Designing a nanobody against endoribonuclease YbeY

The target is endoribonuclease YbeY from Candidatus Liptonbacteria: MVKIYSLEKKFVKFEKEAKKVVKDILDFLLVEKADLEVFFVSDQEIKKINWKYRKKEKPTNILSFSPPHDFPEHYLKENIGEVYLAPDFILKEGGSIKKLLAHGILHLLGFDHKKKEEAKKMEKKEEEIVVALGF

The starting nanobody, numbered sequentially rather than by an antibody scheme, is: QVQLVETGGGLVQPGGSLKLSCAASGSILRLYIMGWYRQAPGKQRELVATMLGTKPLISEDSVKGRFTISRDNAKNTVYLQMNSLKPEDTAVYYCNAEPISSDSLQYWGQGTQVTVSS

Backbone model:
């Protein structure tokens, strides 16, 4: 189940396409059962989350939060977490909401870029998604 | 308007466990940073833990590894599981809902007393 929320009225215009894009990404990745939530938020709203959880007092384009491994398992079996995007920040920086959704979903599915080999693997998968779906 | 009701406090021996509950009116868990604070006698209120979506954060170092924050969306409830309790954990524990949106006010519960005595 994919749910899209906008915390500001001006972001509602992104919801329909974002829902389609998220479904297309999951279909490409052969993921049949995933519950996730996407939130479109203001620069100030994502700054608040970024400060609370990462101690960085600034906006960012995206934050991805997945459930911890020791979370109560029966509540979260299909829940891969949530993604927060700041459309105003993304577009001001010349970024792509679609590409960031691909990046965020890969993080929720367990891709990592802590090590060089993992980062190359994730980057390659991101590129495959972008090419296949025409982002 | 949001109302928060804490339950689950009480008297417990050192080494014991308690599970606090914060029941919220309405479906606010997705749109708020939910938090547990505590205030010991003569001390300032301090943040213990927060939760946004599925992301927990234990903010107080002295409780890391002993306290766990969780939620149940069907019951609109946030929990604080407190294990290996110590006398210094004695405090009134408060639930807080801090909105992600700048247009909403913070909400506080009335608190629940936790007493850890030898």

Every structure here, and every gain, loss or tie, is a computational estimate rather than a measurement.

1. The first candidate changes the binder's Glu98 to Phe in CDR3, and is expected to be a much weaker binder than the starting design. Glu98 forms a salt bridge with Lys52 on a target helix, which an uncharged ring cannot replace. That loss may be why no reliable binding pose emerges.

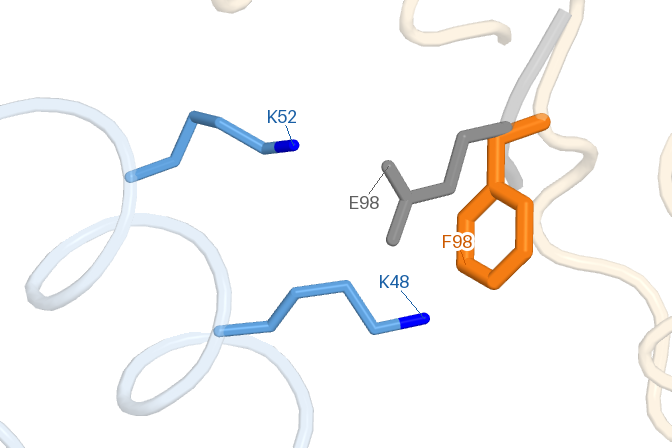
Glu98 to Phe, overlaid on the earlier pose near target Lys48 and Lys52, with the old side chain gray, the new one orange and target residues blue. Here and below, any dashes link polar atoms that lie close in one sampled model; some don't hold up in repeat predictions, and the text doesn't count them.

2. Changing Ile100 to Leu, also in CDR3, is expected to hurt. Isoleucine rests against the target's Leu7, Glu45 and Ile49. Leucine keeps Leu7 and Ile49 and adds a backbone hydrogen bond with target Lys48, but loses Glu45. Its different branching may fit less well in this setting.

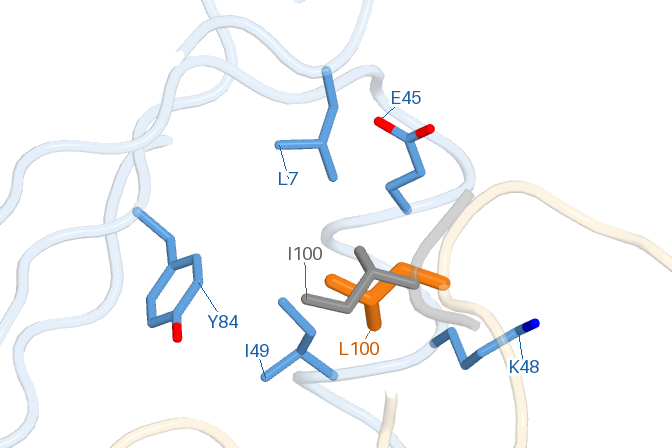
Ile100 to Leu beside target Leu7, Glu45, Lys48 and Ile49.

3. This candidate combines Ile33 to Ser in CDR1 with Ile100 to Phe, and is far inferior by the score, with no dependable pose. Serine offers little to replace Ile33's packing against target Lys52, while phenylalanine may crowd the space by target Leu7 and Ile49. Either could be responsible.

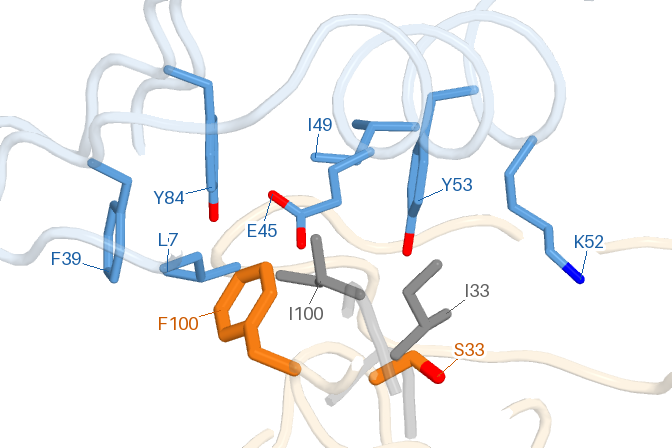
Ile33 to Ser and Ile100 to Phe, overlaid on the earlier pose near target Leu7, Ile49 and Lys52.

4. Glu98 to Gly and Ser102 to Arg, both in CDR3, are together expected to hurt badly, and the complex cannot be modelled with confidence. Ser102 only grazes target Gln44 and Glu45. The pair removes the salt bridge to target Lys52 and adds positive charge near a lysine-rich helix, plausibly a poor match.

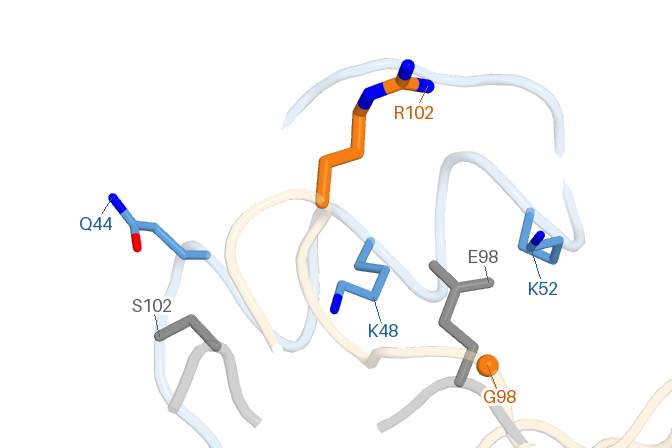
Glu98 to Gly and Ser102 to Arg, overlaid on the earlier pose near target Gln44, Lys48 and Lys52.

5. With Leu52 to Ser in CDR2 and Glu98 to Ile, the candidate is expected to be a far weaker binder. Leu52 nestles among target Ile49, Tyr53 and Tyr84, a largely hydrophobic patch that small, polar serine would cover poorly. The salt bridge from position 98 is also forfeited, and no convincing pose remains.

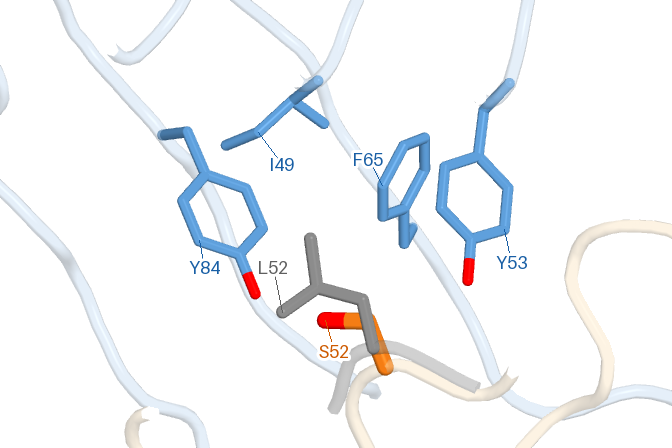
Leu52 to Ser, overlaid on the earlier pose near target Ile49, Tyr53 and Tyr84.

6. Ile33 to Trp, paired with Leu57 to Val in CDR2, is far inferior by the score. The original residues lie against target Lys52 and Tyr53, respectively. Tryptophan may be too bulky or valine too short, but without a trustworthy pose the cause stays open.

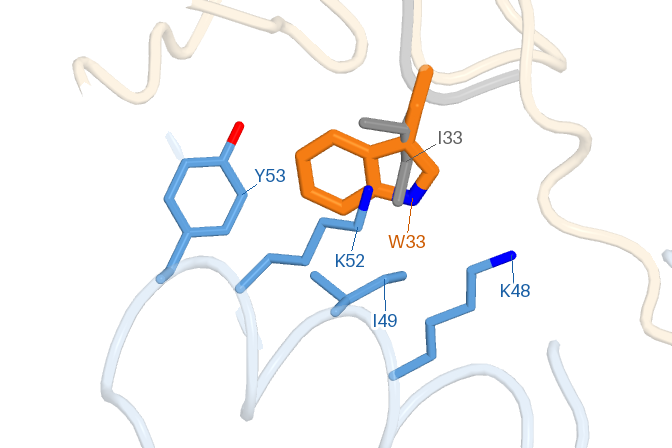
Ile33 to Trp beside target Lys48, Ile49, Lys52 and Tyr53.

7. The next candidate carries Ile33 to Phe and Ile100 to Leu, and is expected to be a stronger binder. Where Ile33 meets only target Lys52, the ring spreads across Lys48, Ile49, Lys52 and Tyr53. Lysine's long hydrocarbon stem makes a good surface for such packing. Leu100 now retains target Leu7, Glu45 and Ile49. Since Leu100 alone is expected to hurt, the gain probably comes from Phe33 or from how the two fit together. Both are kept in the best design so far.

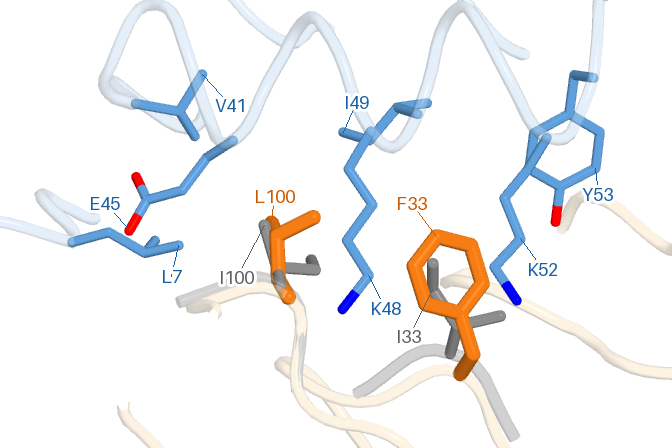
Ile33 to Phe and Ile100 to Leu beside target Leu7, Glu45, Lys48, Ile49, Lys52 and Tyr53.

8. Leu31 to Val in CDR1, together with Asp103 to Thr in CDR3, is expected to help. Valine touches target Leu7 and Phe39 just as leucine does, and neither residue at 103 makes lasting contact with the target. The contacts do not explain the gain, and both changes are carried forward.

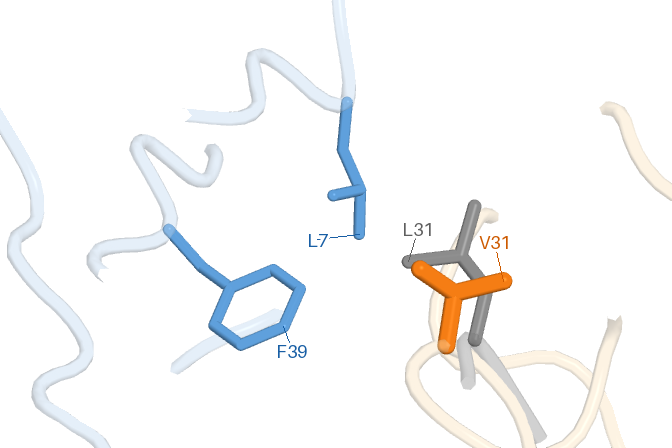
Leu31 to Val beside target Leu7 and Phe39.

9. Changing Phe33 to Arg and Leu100 to Ala gives a candidate far inferior by the score to the best design so far, with no credible pose. Arginine would bring positive charge up to target Lys48 and Lys52, and alanine would leave target Leu7 and Ile49 less covered. Both repulsion and lost packing may contribute.

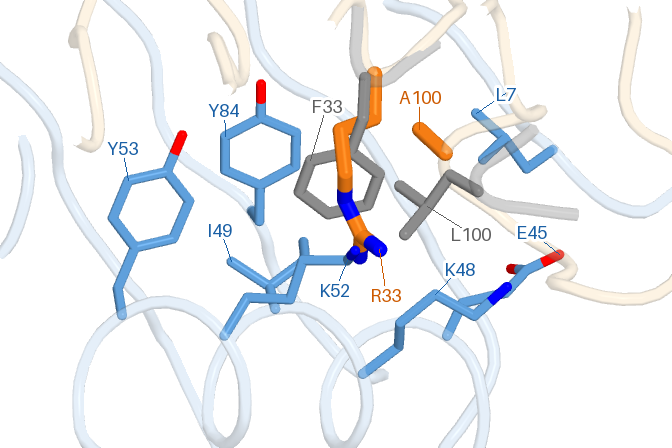
Phe33 to Arg and Leu100 to Ala, overlaid on the earlier pose near target Leu7, Lys48, Ile49 and Lys52.

10. On its own, Leu57 to Phe is expected to hurt. The ring keeps leucine's contact with target Tyr53 and also reaches the target's Lys55. These contacts do not account for the decline, a reminder that touching more residues need not improve a design.

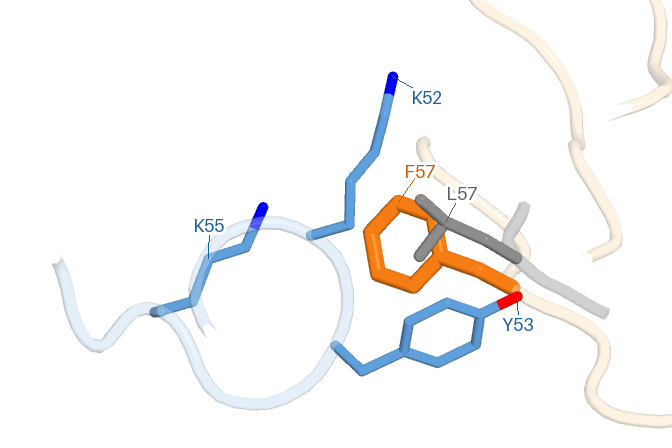
Leu57 to Phe beside target Tyr53 and Lys55.

11. A candidate with Pro56 to Phe and Leu57 to Ser, both in CDR2, is expected to be a much weaker binder. The pose shifts: Pro56 sits against target Pro68, whereas Phe56 meets target Lys52, Tyr53 and Phe65, and Ser57 has no stable partner. The binder's Lys55 and Ile58 gain contacts, but its Met51 leaves target Phe71, and its Leu52 loses both packing and a backbone hydrogen bond with target Tyr53. The rearranged loop seems to give up more than it gains.

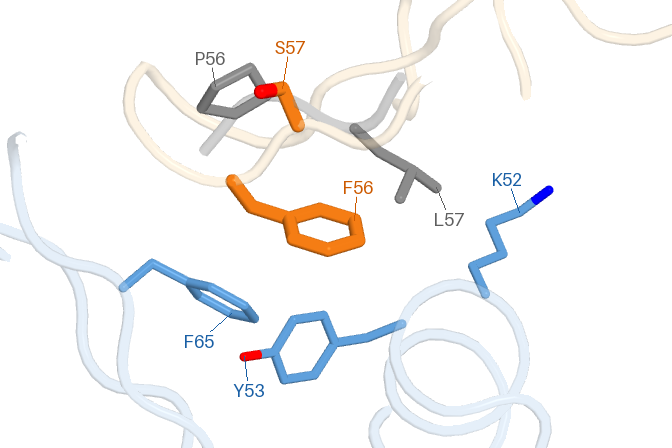
Pro56 to Phe and Leu57 to Ser near target Lys52, Tyr53 and Phe65, with the old binder overlaid on the new pose.

12. Glu98 to Phe with Ser101 to Met, in CDR3, is expected to hurt severely and yields no reliable pose. By now Glu98 forms salt bridges with both target Lys48 and Lys52, and Ser101 hydrogen-bonds to target Glu45. Neither new side chain can do the same. Phe98 alone is very damaging in the starting design, so it may suffice here.

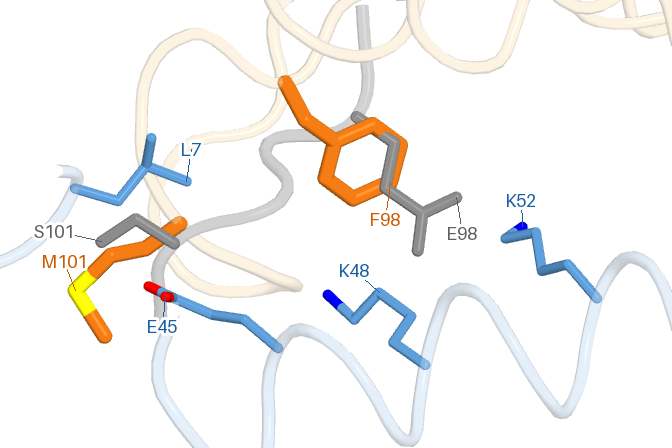
Glu98 to Phe and Ser101 to Met, overlaid on the earlier pose near target Glu45, Lys48 and Lys52.

13. The CDR2 changes Leu52 to Arg and Lys55 to Met are far inferior by the score. Met55 preserves lysine's contacts with target Tyr53 and Phe65. Arg52 reaches target Phe39 and hydrogen-bonds to Tyr84, but abandons Ile49 and Tyr53. The binder's Val31 and Thr54 also lose packing against target Phe39 and Glu82, respectively. A charged group in the hydrophobic patch is the likelier problem, though it is not tested alone.

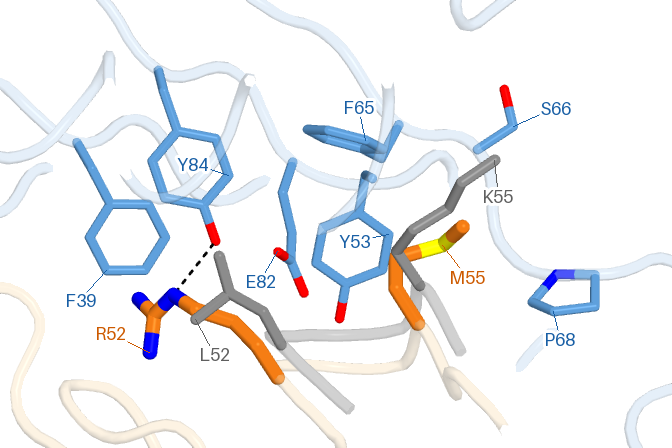
Leu52 to Arg and Lys55 to Met beside target Phe39, Tyr53, Phe65 and Tyr84.

14. With only Leu57 to Ser, the candidate is expected to be a weaker binder. Serine still touches target Tyr53 but offers it less nonpolar surface, and the binder's Met51 loses target Phe71. Leucine may help seat CDR2. The penalty is smaller than in candidate 11, suggesting that Phe56 adds harm there.

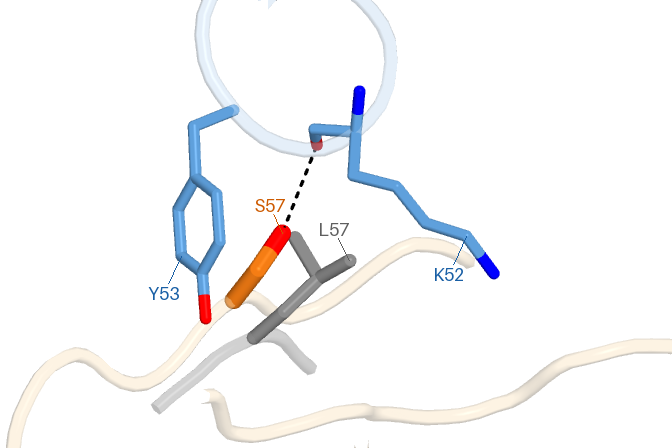
Leu57 to Ser beside target Lys52 and Tyr53.

15. Arg30 to Thr and Phe33 to Tyr, both in CDR1, are expected to hurt greatly. Arg30 lies against target Tyr5 and Phe39 and forms a salt bridge with Glu37, albeit near the like charge of Lys3. Threonine makes no lasting contact. Tyr33 keeps target Lys48 and Lys52 but loses Ile49 and Tyr53, perhaps because its hydroxyl is awkward to bury. The two effects cannot be separated.

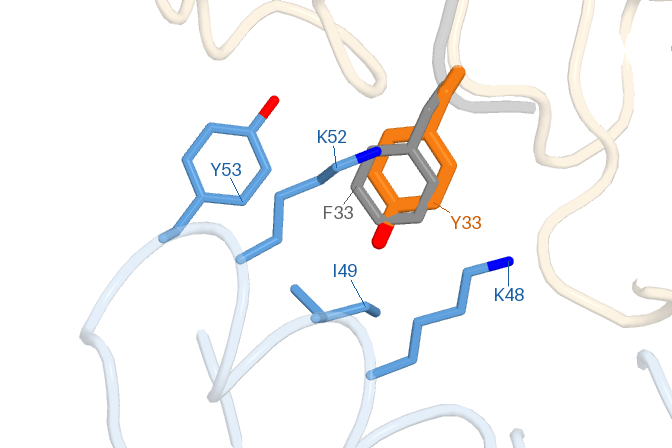
Phe33 to Tyr beside target Lys48, Ile49, Lys52 and Tyr53.

16. Changing Val31 to Gly is superior by the score, and this candidate becomes the best design so far. Glycine only brushes target Leu7 and Phe39, where valine packs against them. The binder's Arg30 loses its salt bridge with target Glu37 and its contact with Phe39, but also escapes target Lys3. Less repulsion or a more flexible loop might offset the losses, though the contacts do not settle this.

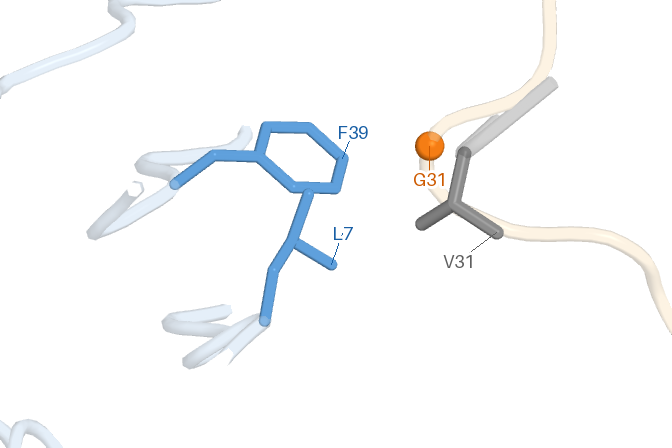
Val31 to Gly beside target Leu7 and Phe39.

17. Leu100 to Glu with Ser101 to Gly is expected to make a far weaker binder, and no dependable pose is found. Leu100 fits among target Leu7, Glu45, Lys48 and Ile49, while Ser101 now makes only glancing contact. A carboxylate beside hydrophobic residues and acidic Glu45 is a plausible cause, although glycine could also loosen the loop.

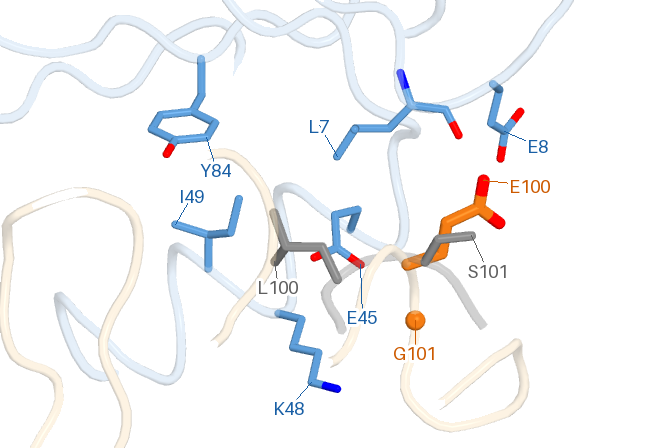
Leu100 to Glu and Ser101 to Gly, overlaid on the earlier pose near target Leu7, Glu45, Lys48 and Ile49.

18. Together, Leu52 to Gly and Leu100 to Pro are far inferior by the score. Gly52 scarcely reaches target Tyr53 and Tyr84, losing Ile49 and the backbone hydrogen bond, while Pro100 loses target Lys48. The binder's Arg30 trades its hydrogen bond to target Tyr5 for the Glu37 salt bridge, and its Thr54 and Glu98 lose some packing. Stripping away both leucines appears to loosen the whole interface.

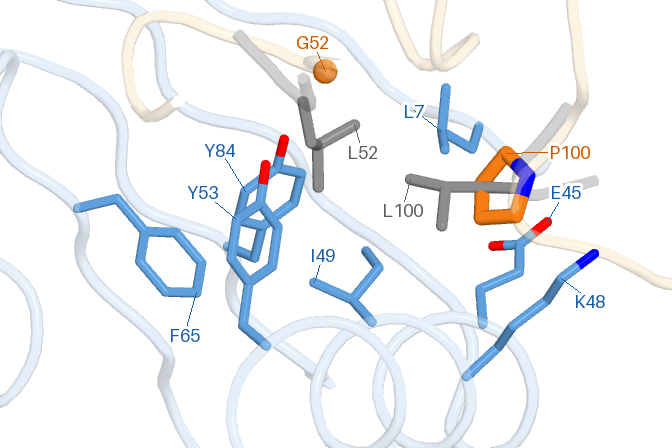
Leu52 to Gly and Leu100 to Pro beside target Leu7, Ile49, Tyr53 and Tyr84.

The best design overall is candidate 16, which carries Leu31 to Gly, Ile33 to Phe, Ile100 to Leu and Asp103 to Thr. Its interface is confidently modelled, and it is expected to be a much stronger binder than the starting design.

Its sequence is: QVQLVETGGGLVQPGGSLKLSCAASGSILRGYFMGWYRQAPGKQRELVATMLGTKPLISEDSVKGRFTISRDNAKNTVYLQMNSLKPEDTAVYYCNAEPLSSTSLQYWGQGTQVTVSS

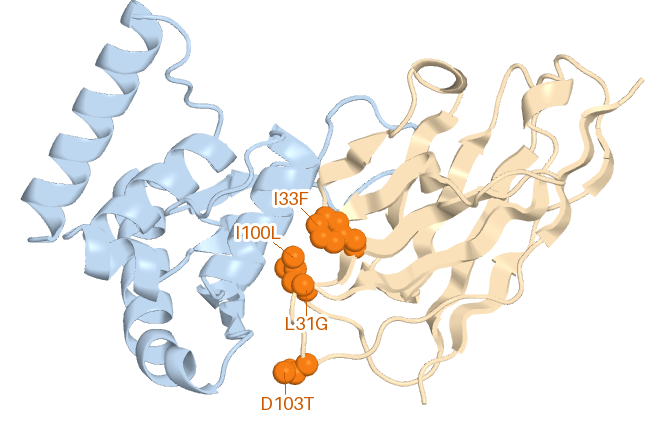
The final complex, with the target pale blue, the binder pale orange and side chains that differ from the start as orange spheres.

Against this target, the predictions favor a binder that grips the helix bearing Glu45, Lys48, Ile49, Lys52 and Tyr53. They favor an acidic side chain at binder position 98 to pair with the lysines, phenylalanine at 33 to lie across the helix, and medium-sized aliphatic residues at 52 and 100 to flank target Ile49. Leucine is preferred at 57, against target Tyr53, and a very small residue at 31.

The favored design also keeps supporting contacts from binder to target: Arg30 to Tyr5, Met51 to Phe71, Thr54 to Glu82, Lys55 to Tyr53 and Phe65, and Pro56 to Pro68. The predictions argue against removing the charge at 98 or replacing Leu57 with serine or phenylalanine. On the less certain evidence of paired changes, they also disfavor charged or very small residues at 33, 52 and 100, and a bulky ring at 56.